# Fitting an antibody to a DUF2007 domain

How do you grip a small protein whose surface mixes greasy patches, strand edges that offer hydrogen bonds, and charges that are costly to take out of water? That is the problem posed by our target, a DUF2007 domain-containing protein from Bacteroidota. Every structure and outcome here is a computed prediction, untested by experiment.

The target: MKDKLVNLVTYRYNHRAEILKDKLEEESIECFVTNASAFGQVIGFRVMVFEKDLEEAMKVYKHIQSLYEDHSTDVLEGPEEEEE

The starting antibody Fv: VH: QVQLLESGGKLVKPGGSLRLSCAASGFTFSDYIMIWIRQAPGKGLEWISYINPNSDEIIYADSLMGRFTISRDNAKNSLYLQMNSLRTEDTAVYYCARRKDDSIISSYYFEQDVHWGQGTLVTVSS VL: DIVMTQSPLSLPVTPGEPASISCRSSQSLQGGNGSPELEWYLQKPGQSPQLLIYLVKVLYSGVPDRFSGSGSGTDFTLKISRVEAEDAGVYYCMQALQFPWTFGGGTKVEIK

In silico complex, binder last:
Amino acid sequence: MKDKLVNLVTYRYNHRAEILKDKLEEESIECFVTNASAFGQVIGFRVMVFEKDLEEAMKVYKHIQSLYEDHSTDVLEGPEEEEE
Amino acid sequence: QVQLLESGGKLVKPGGSLRLSCAASGFTFSDYIMIWIRQAPGKGLEWISYINPNSDEIIYADSLMGRFTISRDNAKNSLYLQMNSLRTEDTAVYYCARRKDDSIISSYYFEQDVHWGQGTLVTVSS
Amino acid sequence: DIVMTQSPLSLPVTPGEPASISCRSSQSLQGGNGSPELEWYLQKPGQSPQLLIYLVKVLYSGVPDRFSGSGSGTDFTLKISRVEAEDAGVYYCMQALQFPWTFGGGTKVEIK
Repeated sequence: MKDKLVNLVTYRYNHRAEILKDKLEEESIECFVTNASAFGQVIGFRVMVFEKDLEEAMKVYKHIQSLYEDHSTDVLEGPEEEEE
Repeated sequence: QVQLLESGGKLVKPGGSLRLSCAASGFTFSDYIMIWIRQAPGKGLEWISYINPNSDEIIYADSLMGRFTISRDNAKNSLYLQMNSLRTEDTAVYYCARRKDDSIISSYYFEQDVHWGQGTLVTVSS
Repeated sequence: DIVMTQSPLSLPVTPGEPASISCRSSQSLQGGNGSPELEWYLQKPGQSPQLLIYLVKVLYSGVPDRFSGSGSGTDFTLKISRVEAEDAGVYYCMQALQFPWTFGGGTKVEIK
């Protein structure tokens, strides 16, 4: 059974999504990146993983964010917890 | 339940005009991208037009040569296709379909959501 | 325009056996950093098409896990691990990377 896809983070800048994607792939975590668009314009870059990988993906994300603490505005939308 | 119901397909002569409608129910219509796809009898699928939720991004297949106009009325949960200067090669079943708008950035799950209507037959013949 | 080419055109399959359908794009769907916008649809006899797979390999809600997608660049594959009678119909790939969105020519899966 395939897991559902979850939003890990939406970045303002493509290069931040690229950095996270590269690190997730180094850890053998499958990930997906799509544009978020409004009014015909790209407004952000979604990084998504399968839910089964979220725990490990969060570790990678938190590590990356610790290296970029002064760049908190690069995140349009951070990780959300599943509502039960 | 999600429903998309196309209507207005009929026999028309070449050079004529026809307006198709697609009535939506069971979902928040204004959250969705809407598209028209057609399928000539016994043939494959052809995307023909796209309109975003606010009607500020509208795209047509070049094959239409400017003859069709897509529009929507979010207050009436309705999508439209105005077809002018019809040709025999426009003979097809016309489907409307919804597609999730990609501007939503704050949800736990990501899921594409596509649903097609039943189709309405347009026949262009002398 | 991106031309999507499917093979085979027709695929007779014995129930319980695997099936594999190929889709090739005329140019890479790996636009920049983004994942390929490659989707698979099934049109059962007398019905409108239904989404099976998006983003190459993500199953749409309610689609059985005997369906799987794979591929990158220009080469994509839909596999059915054990074909069932209800899987009969015409399968289409579609790219939504750039306008115009384009479909493959279709692969007719017939149950023998």

H: and L: mark the antibody's heavy and light chains, each numbered sequentially; unprefixed residues are the target's. At the start, CDR-H3 pairs with the backbone of Leu5 and Asn7, CDR-L1 with that of Val33, and CDR-L2 covers Phe32. Each design is built on and compared with the current lead, initially this antibody.

## H:p.Tyr108Arg

The predicted effect is negative. In CDR-H3, tyrosine rests against Val6, Leu54 and several glutamates, hydrogen bonding to Glu51. Arginine keeps the backbone bond to Asn7 and forms a salt bridge with Glu80, apparently too little to repay the ring's lost contacts.

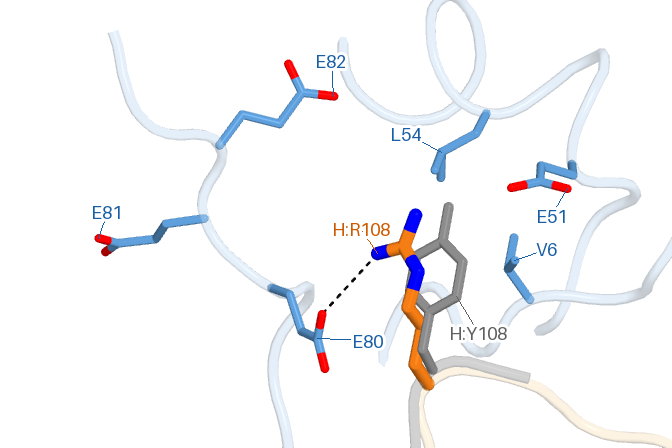
H:p.Tyr108Arg near Val6, Glu51 and Glu80, with the old side chain gray, the new orange and target residues blue. Here and below, any dashes link polar atoms that lie close in one sampled model; the text goes by what most predictions agree on, which may be fewer bonds.

## L:p.Asn33Ile + L:p.Val58Ala

This pair ranks about level. In CDR-L1, isoleucine trades hydrogen bonds to Asn14 and Lys21 for packing around Ala17 and Val33. In CDR-L2, the smaller alanine keeps Leu5 but loses Phe32. A gain and a loss may be cancelling.

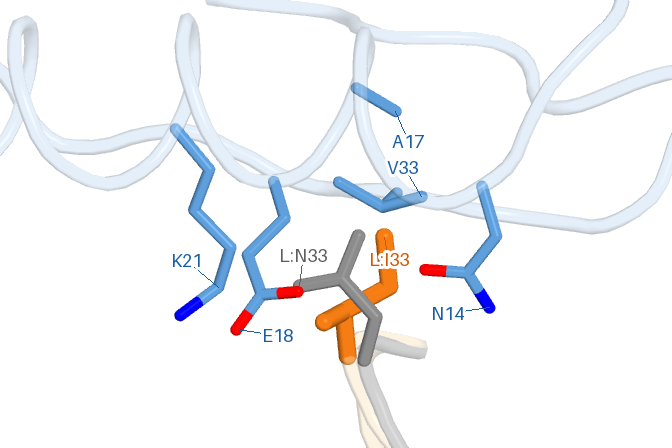
L:p.Asn33Ile near Asn14, Ala17 and Val33.

## H:p.Ile104Lys

Predicted affinity holds steady. Both versions of this CDR-H3 residue bond to Arg46 through their backbone, which probably explains the tolerance.

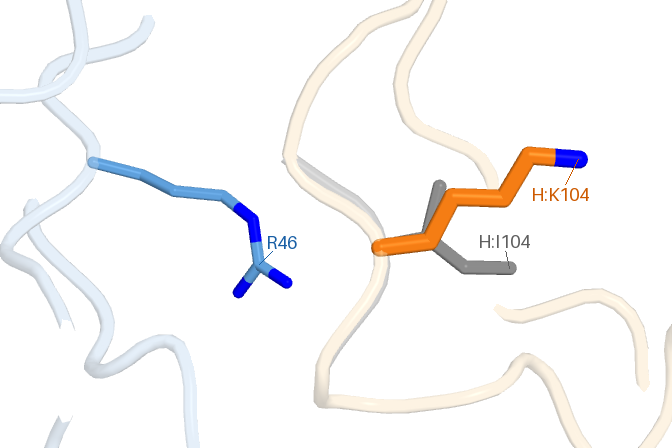
H:p.Ile104Lys beside Arg46.

## H:p.Ile105Lys + H:p.Tyr108Arg

The modelled interface deteriorates. In CDR-H3, H:Lys105 gives up isoleucine's contact with Thr10 and only grazes Glu77. H:Arg108 now pairs with Glu51, but again abandons Val6 and Leu54. Matching charges seems a poor substitute for packing here.

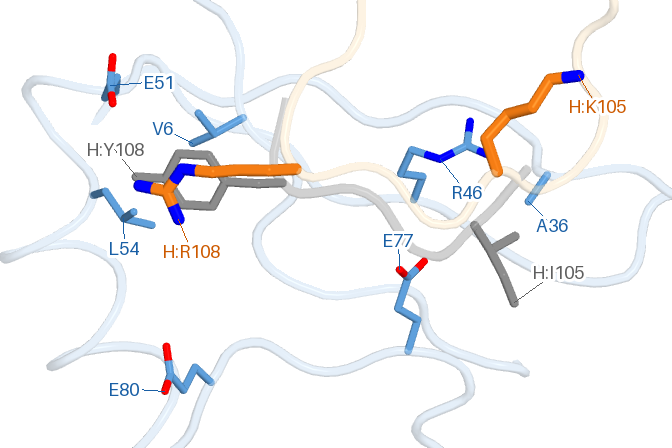
H:p.Ile105Lys + H:p.Tyr108Arg near Val6, Glu51 and Glu77.

## H:p.Ser106Arg + L:p.Ser35Lys

Predicted affinity falls sharply, and the complex can no longer be placed reliably. H:Ser106 in CDR-H3 touches Glu77, while L:Ser35 in CDR-L1 bonds to Val33's backbone through both main chain and hydroxyl. Lysine lacks that hydroxyl, though either long cation could be responsible.

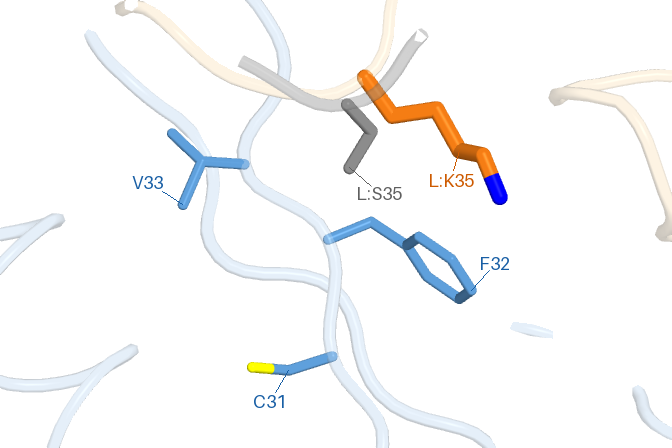
L:p.Ser35Lys near Phe32 and Val33.

## H:p.Ser107Ile + L:p.Asn33Asp

Together, these are predicted to weaken binding. Isoleucine loses the CDR-H3 serine's hydrogen bonds to Asn7. Aspartate loses asparagine's bonds and merely brushes Asn14 and Asn35, perhaps because Glu18 repels it. We cannot divide the blame.

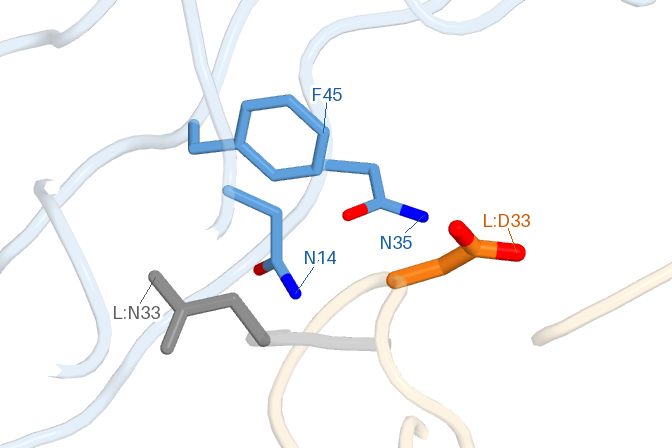
L:p.Asn33Asp near Asn14 and Asn35, with the old binder overlaid on the new pose.

## H:p.Ile105Asp + H:p.Ser106Thr

The predicted effect is neutral. The contact with Thr10 goes, and both new residues only skim Glu77. This stretch of CDR-H3 seems to carry little load.

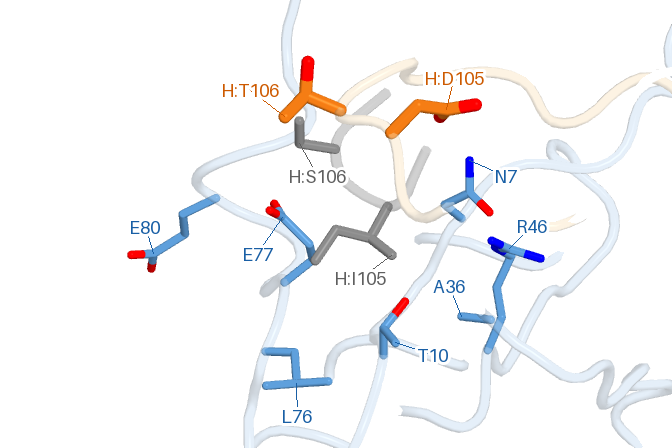
H:p.Ile105Asp + H:p.Ser106Thr near Thr10 and Glu77.

## H:p.Asp56Ser + L:p.Asn33Val

This design ranks better and becomes the current lead. In CDR-H2, serine lets go of Phe39. Valine replaces asparagine's hydrogen bonds with packing against Asn14, Ala17, Glu18 and Val33. Isoleucine does the same in an earlier, neutral pair, so a branched hydrophobe plausibly suits this patch, but neither change is isolated.

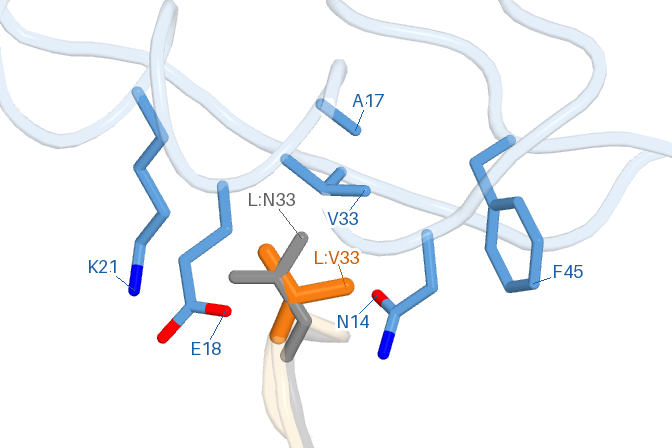
L:p.Asn33Val near Ala17, Glu18 and Val33.

## H:p.Tyr109Asp + L:p.Leu55Tyr

The modelled interface deteriorates drastically, leaving no trustworthy arrangement. The CDR-H3 tyrosine covers Lys4 and Val6 and bonds to Glu51; aspartate would put like charges together. In CDR-L2, tyrosine may crowd leucine's seat on Phe32 and Thr34. Either could be the cause.

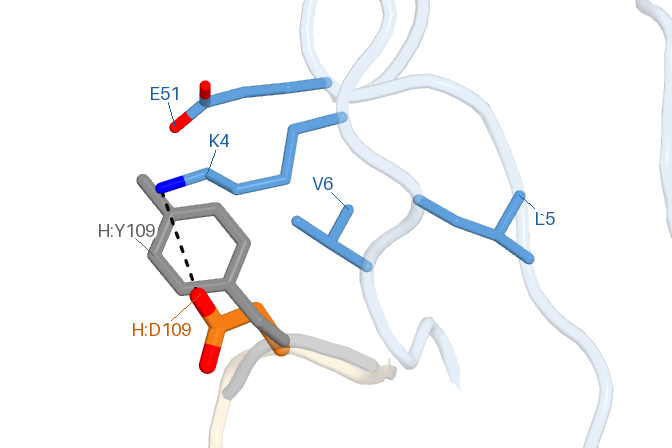
H:p.Tyr109Asp near Lys4, Val6 and Glu51.

## H:p.Tyr108Arg

On the current lead, this change is predicted to weaken binding. Only the backbone bond to Asn7 survives, with no salt bridge to offset losing Val6, Leu54 and Glu51.

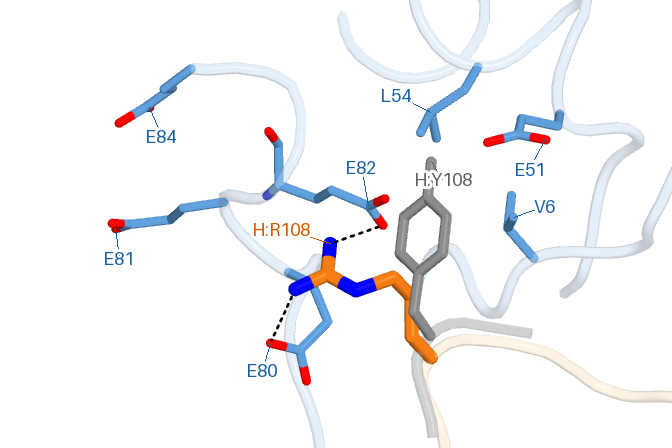
H:p.Tyr108Arg near Val6, Glu51 and Leu54.

## H:p.Ser106Leu + H:p.Tyr108Trp

Predicted affinity falls. Tryptophan preserves the packing against Val6 and Leu54 but drops the hydrogen bond to Glu51, while leucine drops serine's to Glu77. An aromatic ring alone may not suffice, though either lost hydroxyl could matter.

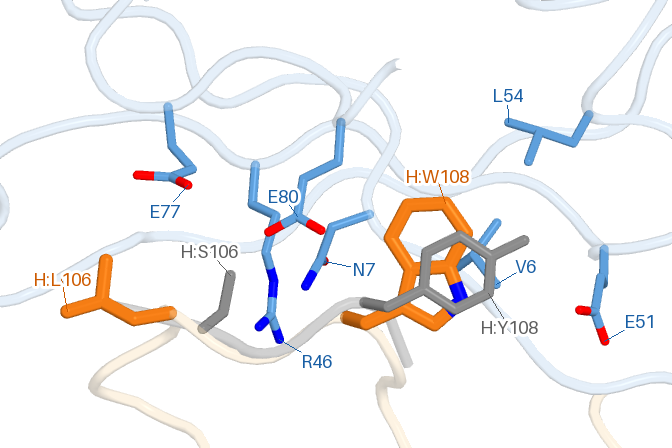
H:p.Ser106Leu + H:p.Tyr108Trp near Val6, Glu51 and Glu77.

## H:p.Ile104Met + L:p.Ser35Thr

The modelled interface improves, and we carry both changes forward. Methionine gives up the contacts isoleucine has in this lead, with Ser37, Ile43 and Leu76. Threonine keeps serine's bonds to Val33 and adds packing against Phe32. Its extra methyl group is the likelier, though unproven, contributor.

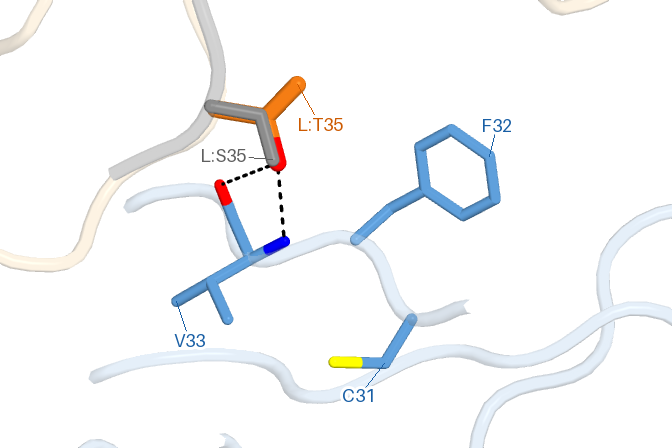
L:p.Ser35Thr near Phe32 and Val33.

## H:p.Asp102Tyr + H:p.Met104Leu

The ranking hardly moves. In CDR-H3, tyrosine exchanges aspartate's hydrogen bond to Ser37 and salt bridge with Arg46 for a backbone bond to Arg46. Leucine makes glancing contact around Ala38. The salt bridge appears dispensable.

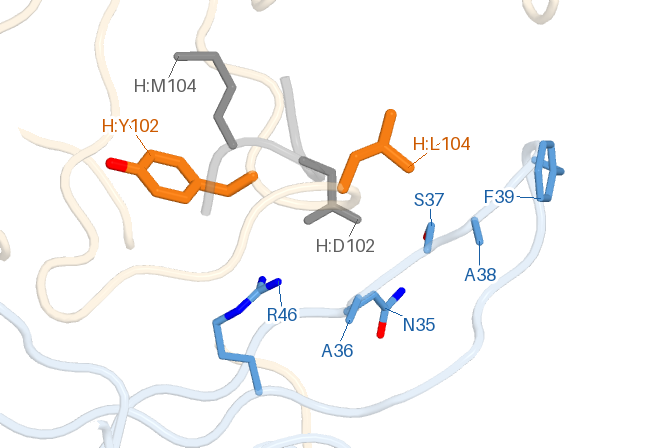
H:p.Asp102Tyr + H:p.Met104Leu near Ser37, Ala38 and Arg46.

## L:p.Tyr60Val + L:p.Ser61Arg

Predicted binding is essentially unchanged. Neither original CDR-L2 residue holds the target, and of the replacements only arginine brushes it, at Met1. These positions look peripheral.

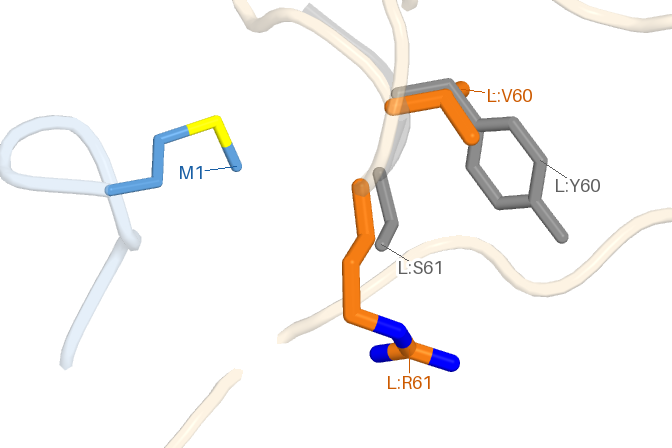
L:p.Tyr60Val + L:p.Ser61Arg near Met1.

## H:p.Asp102Tyr + H:p.Met104Leu + L:p.Gly31Lys + L:p.Gly34Val

The predicted effect is positive, and all four changes enter the current lead. Both new heavy-chain residues bond to Arg46 through their backbones, but that pair is neutral alone, which points toward CDR-L1. There, L:Lys31 stays clear of the target, while L:Val34 reaches Phe45, which glycine cannot. That packing may help, as may a stiffer loop.

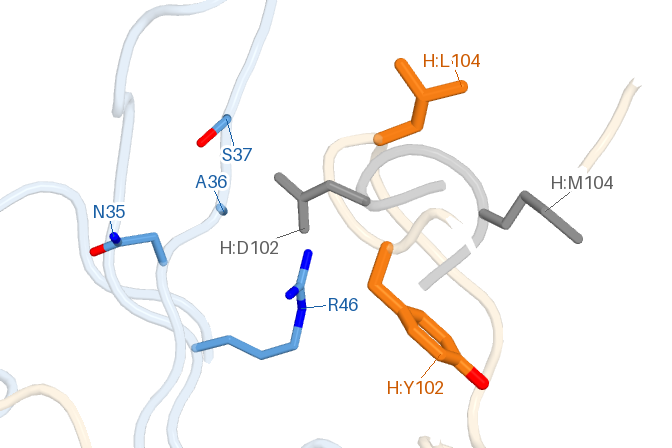
H:p.Asp102Tyr + H:p.Met104Leu near Ser37 and Arg46.

## L:p.Glu37Leu

Predicted affinity rises, making this the current lead. Neither side chain at this CDR-L1 position engages the target, and CDR-H3 both gains and loses contacts, so the contacts offer no clear explanation. Removing a negative charge may help against an acidic target.

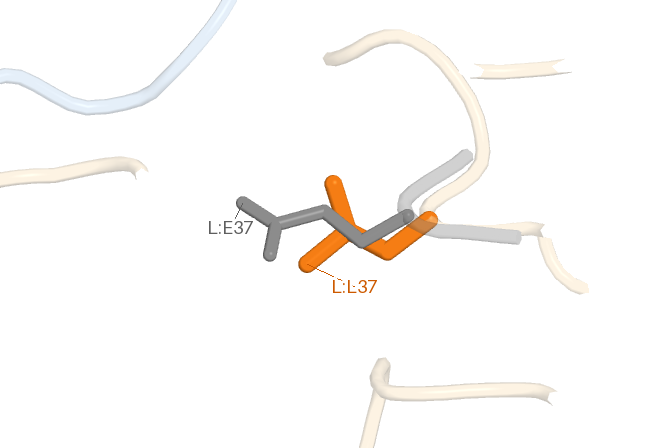
L:p.Glu37Leu, with no target residue close enough to draw.

## H:p.Ser103Gly

The design ranks about the same. Glycine loses the CDR-H3 serine's side-chain bond to Ser37 and its contact with Asn35, but keeps the backbone pairing with Ser37, which seems to be enough.

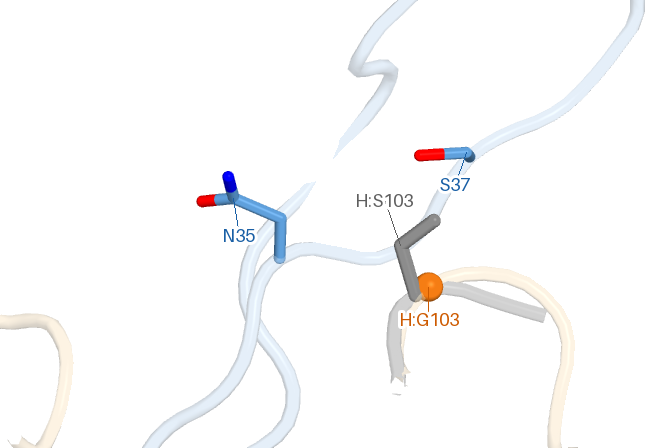
H:p.Ser103Gly near Asn35 and Ser37.

## L:p.Leu55Thr

This change is predicted to weaken binding greatly. Leucine sits against Thr34; the shorter, more polar threonine loses that contact and barely reaches Leu5 and Phe32. It probably leaves a gap, though the penalty is larger than the contacts suggest.

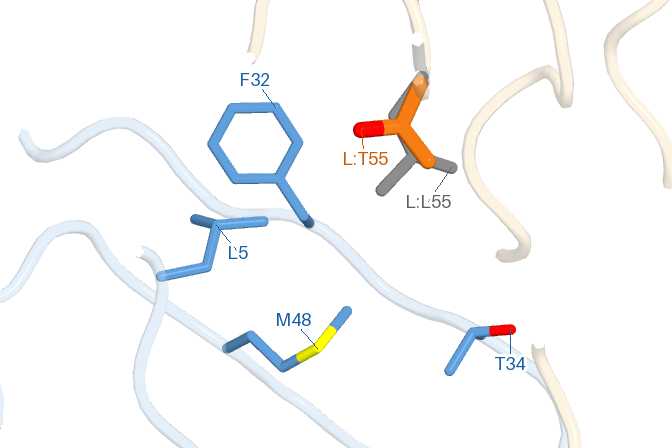
L:p.Leu55Thr near Leu5, Phe32 and Thr34.

## What the target asks of a binder

The best design overall is the one completed by L:p.Glu37Leu. It ranks far better than the start, with a confidently modelled interface, and carries H:p.Asp56Ser + H:p.Asp102Tyr + H:p.Ile104Leu + L:p.Gly31Lys + L:p.Asn33Val + L:p.Gly34Val + L:p.Ser35Thr + L:p.Glu37Leu.

Its sequence: VH: QVQLLESGGKLVKPGGSLRLSCAASGFTFSDYIMIWIRQAPGKGLEWISYINPNSSEIIYADSLMGRFTISRDNAKNSLYLQMNSLRTEDTAVYYCARRKDYSLISSYYFEQDVHWGQGTLVTVSS VL: DIVMTQSPLSLPVTPGEPASISCRSSQSLQKGVVTPLLEWYLQKPGQSPQLLIYLVKVLYSGVPDRFSGSGSGTDFTLKISRVEAEDAGVYYCMQALQFPWTFGGGTKVEIK

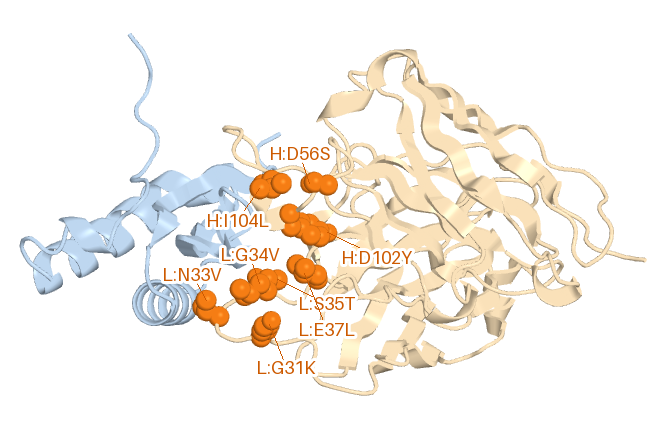
The final complex, with the target pale blue, the binder pale orange and side chains that differ from the start as orange spheres.

The predictions favor backbone pairing with the target's strands, surrounded by close packing. In CDR-H3, that means keeping H:Tyr108 and H:Tyr109 over Val6, with a hydroxyl for Glu51. H:Phe110, never varied, pairs with Leu5 and covers Met48. Heavy-chain positions 102 to 105 are more forgiving.

In the light chain, they favor compact hydrophobes at L:Val33 and L:Val34, facing Ala17 and Phe45, and a small hydroxyl-bearing residue at L:Thr35 for Val33's backbone, although these all arrive alongside other changes. Single changes support keeping L:Leu55 against Thr34 and choosing L:Leu37 over glutamate.

They disfavor replacing H:Tyr108 with arginine or L:Leu55 with threonine and, less certainly, placing charges at L:Val33, L:Thr35 or H:Tyr109. Acidic as this target is, adding a salt bridge at the expense of good packing does not pay in these models.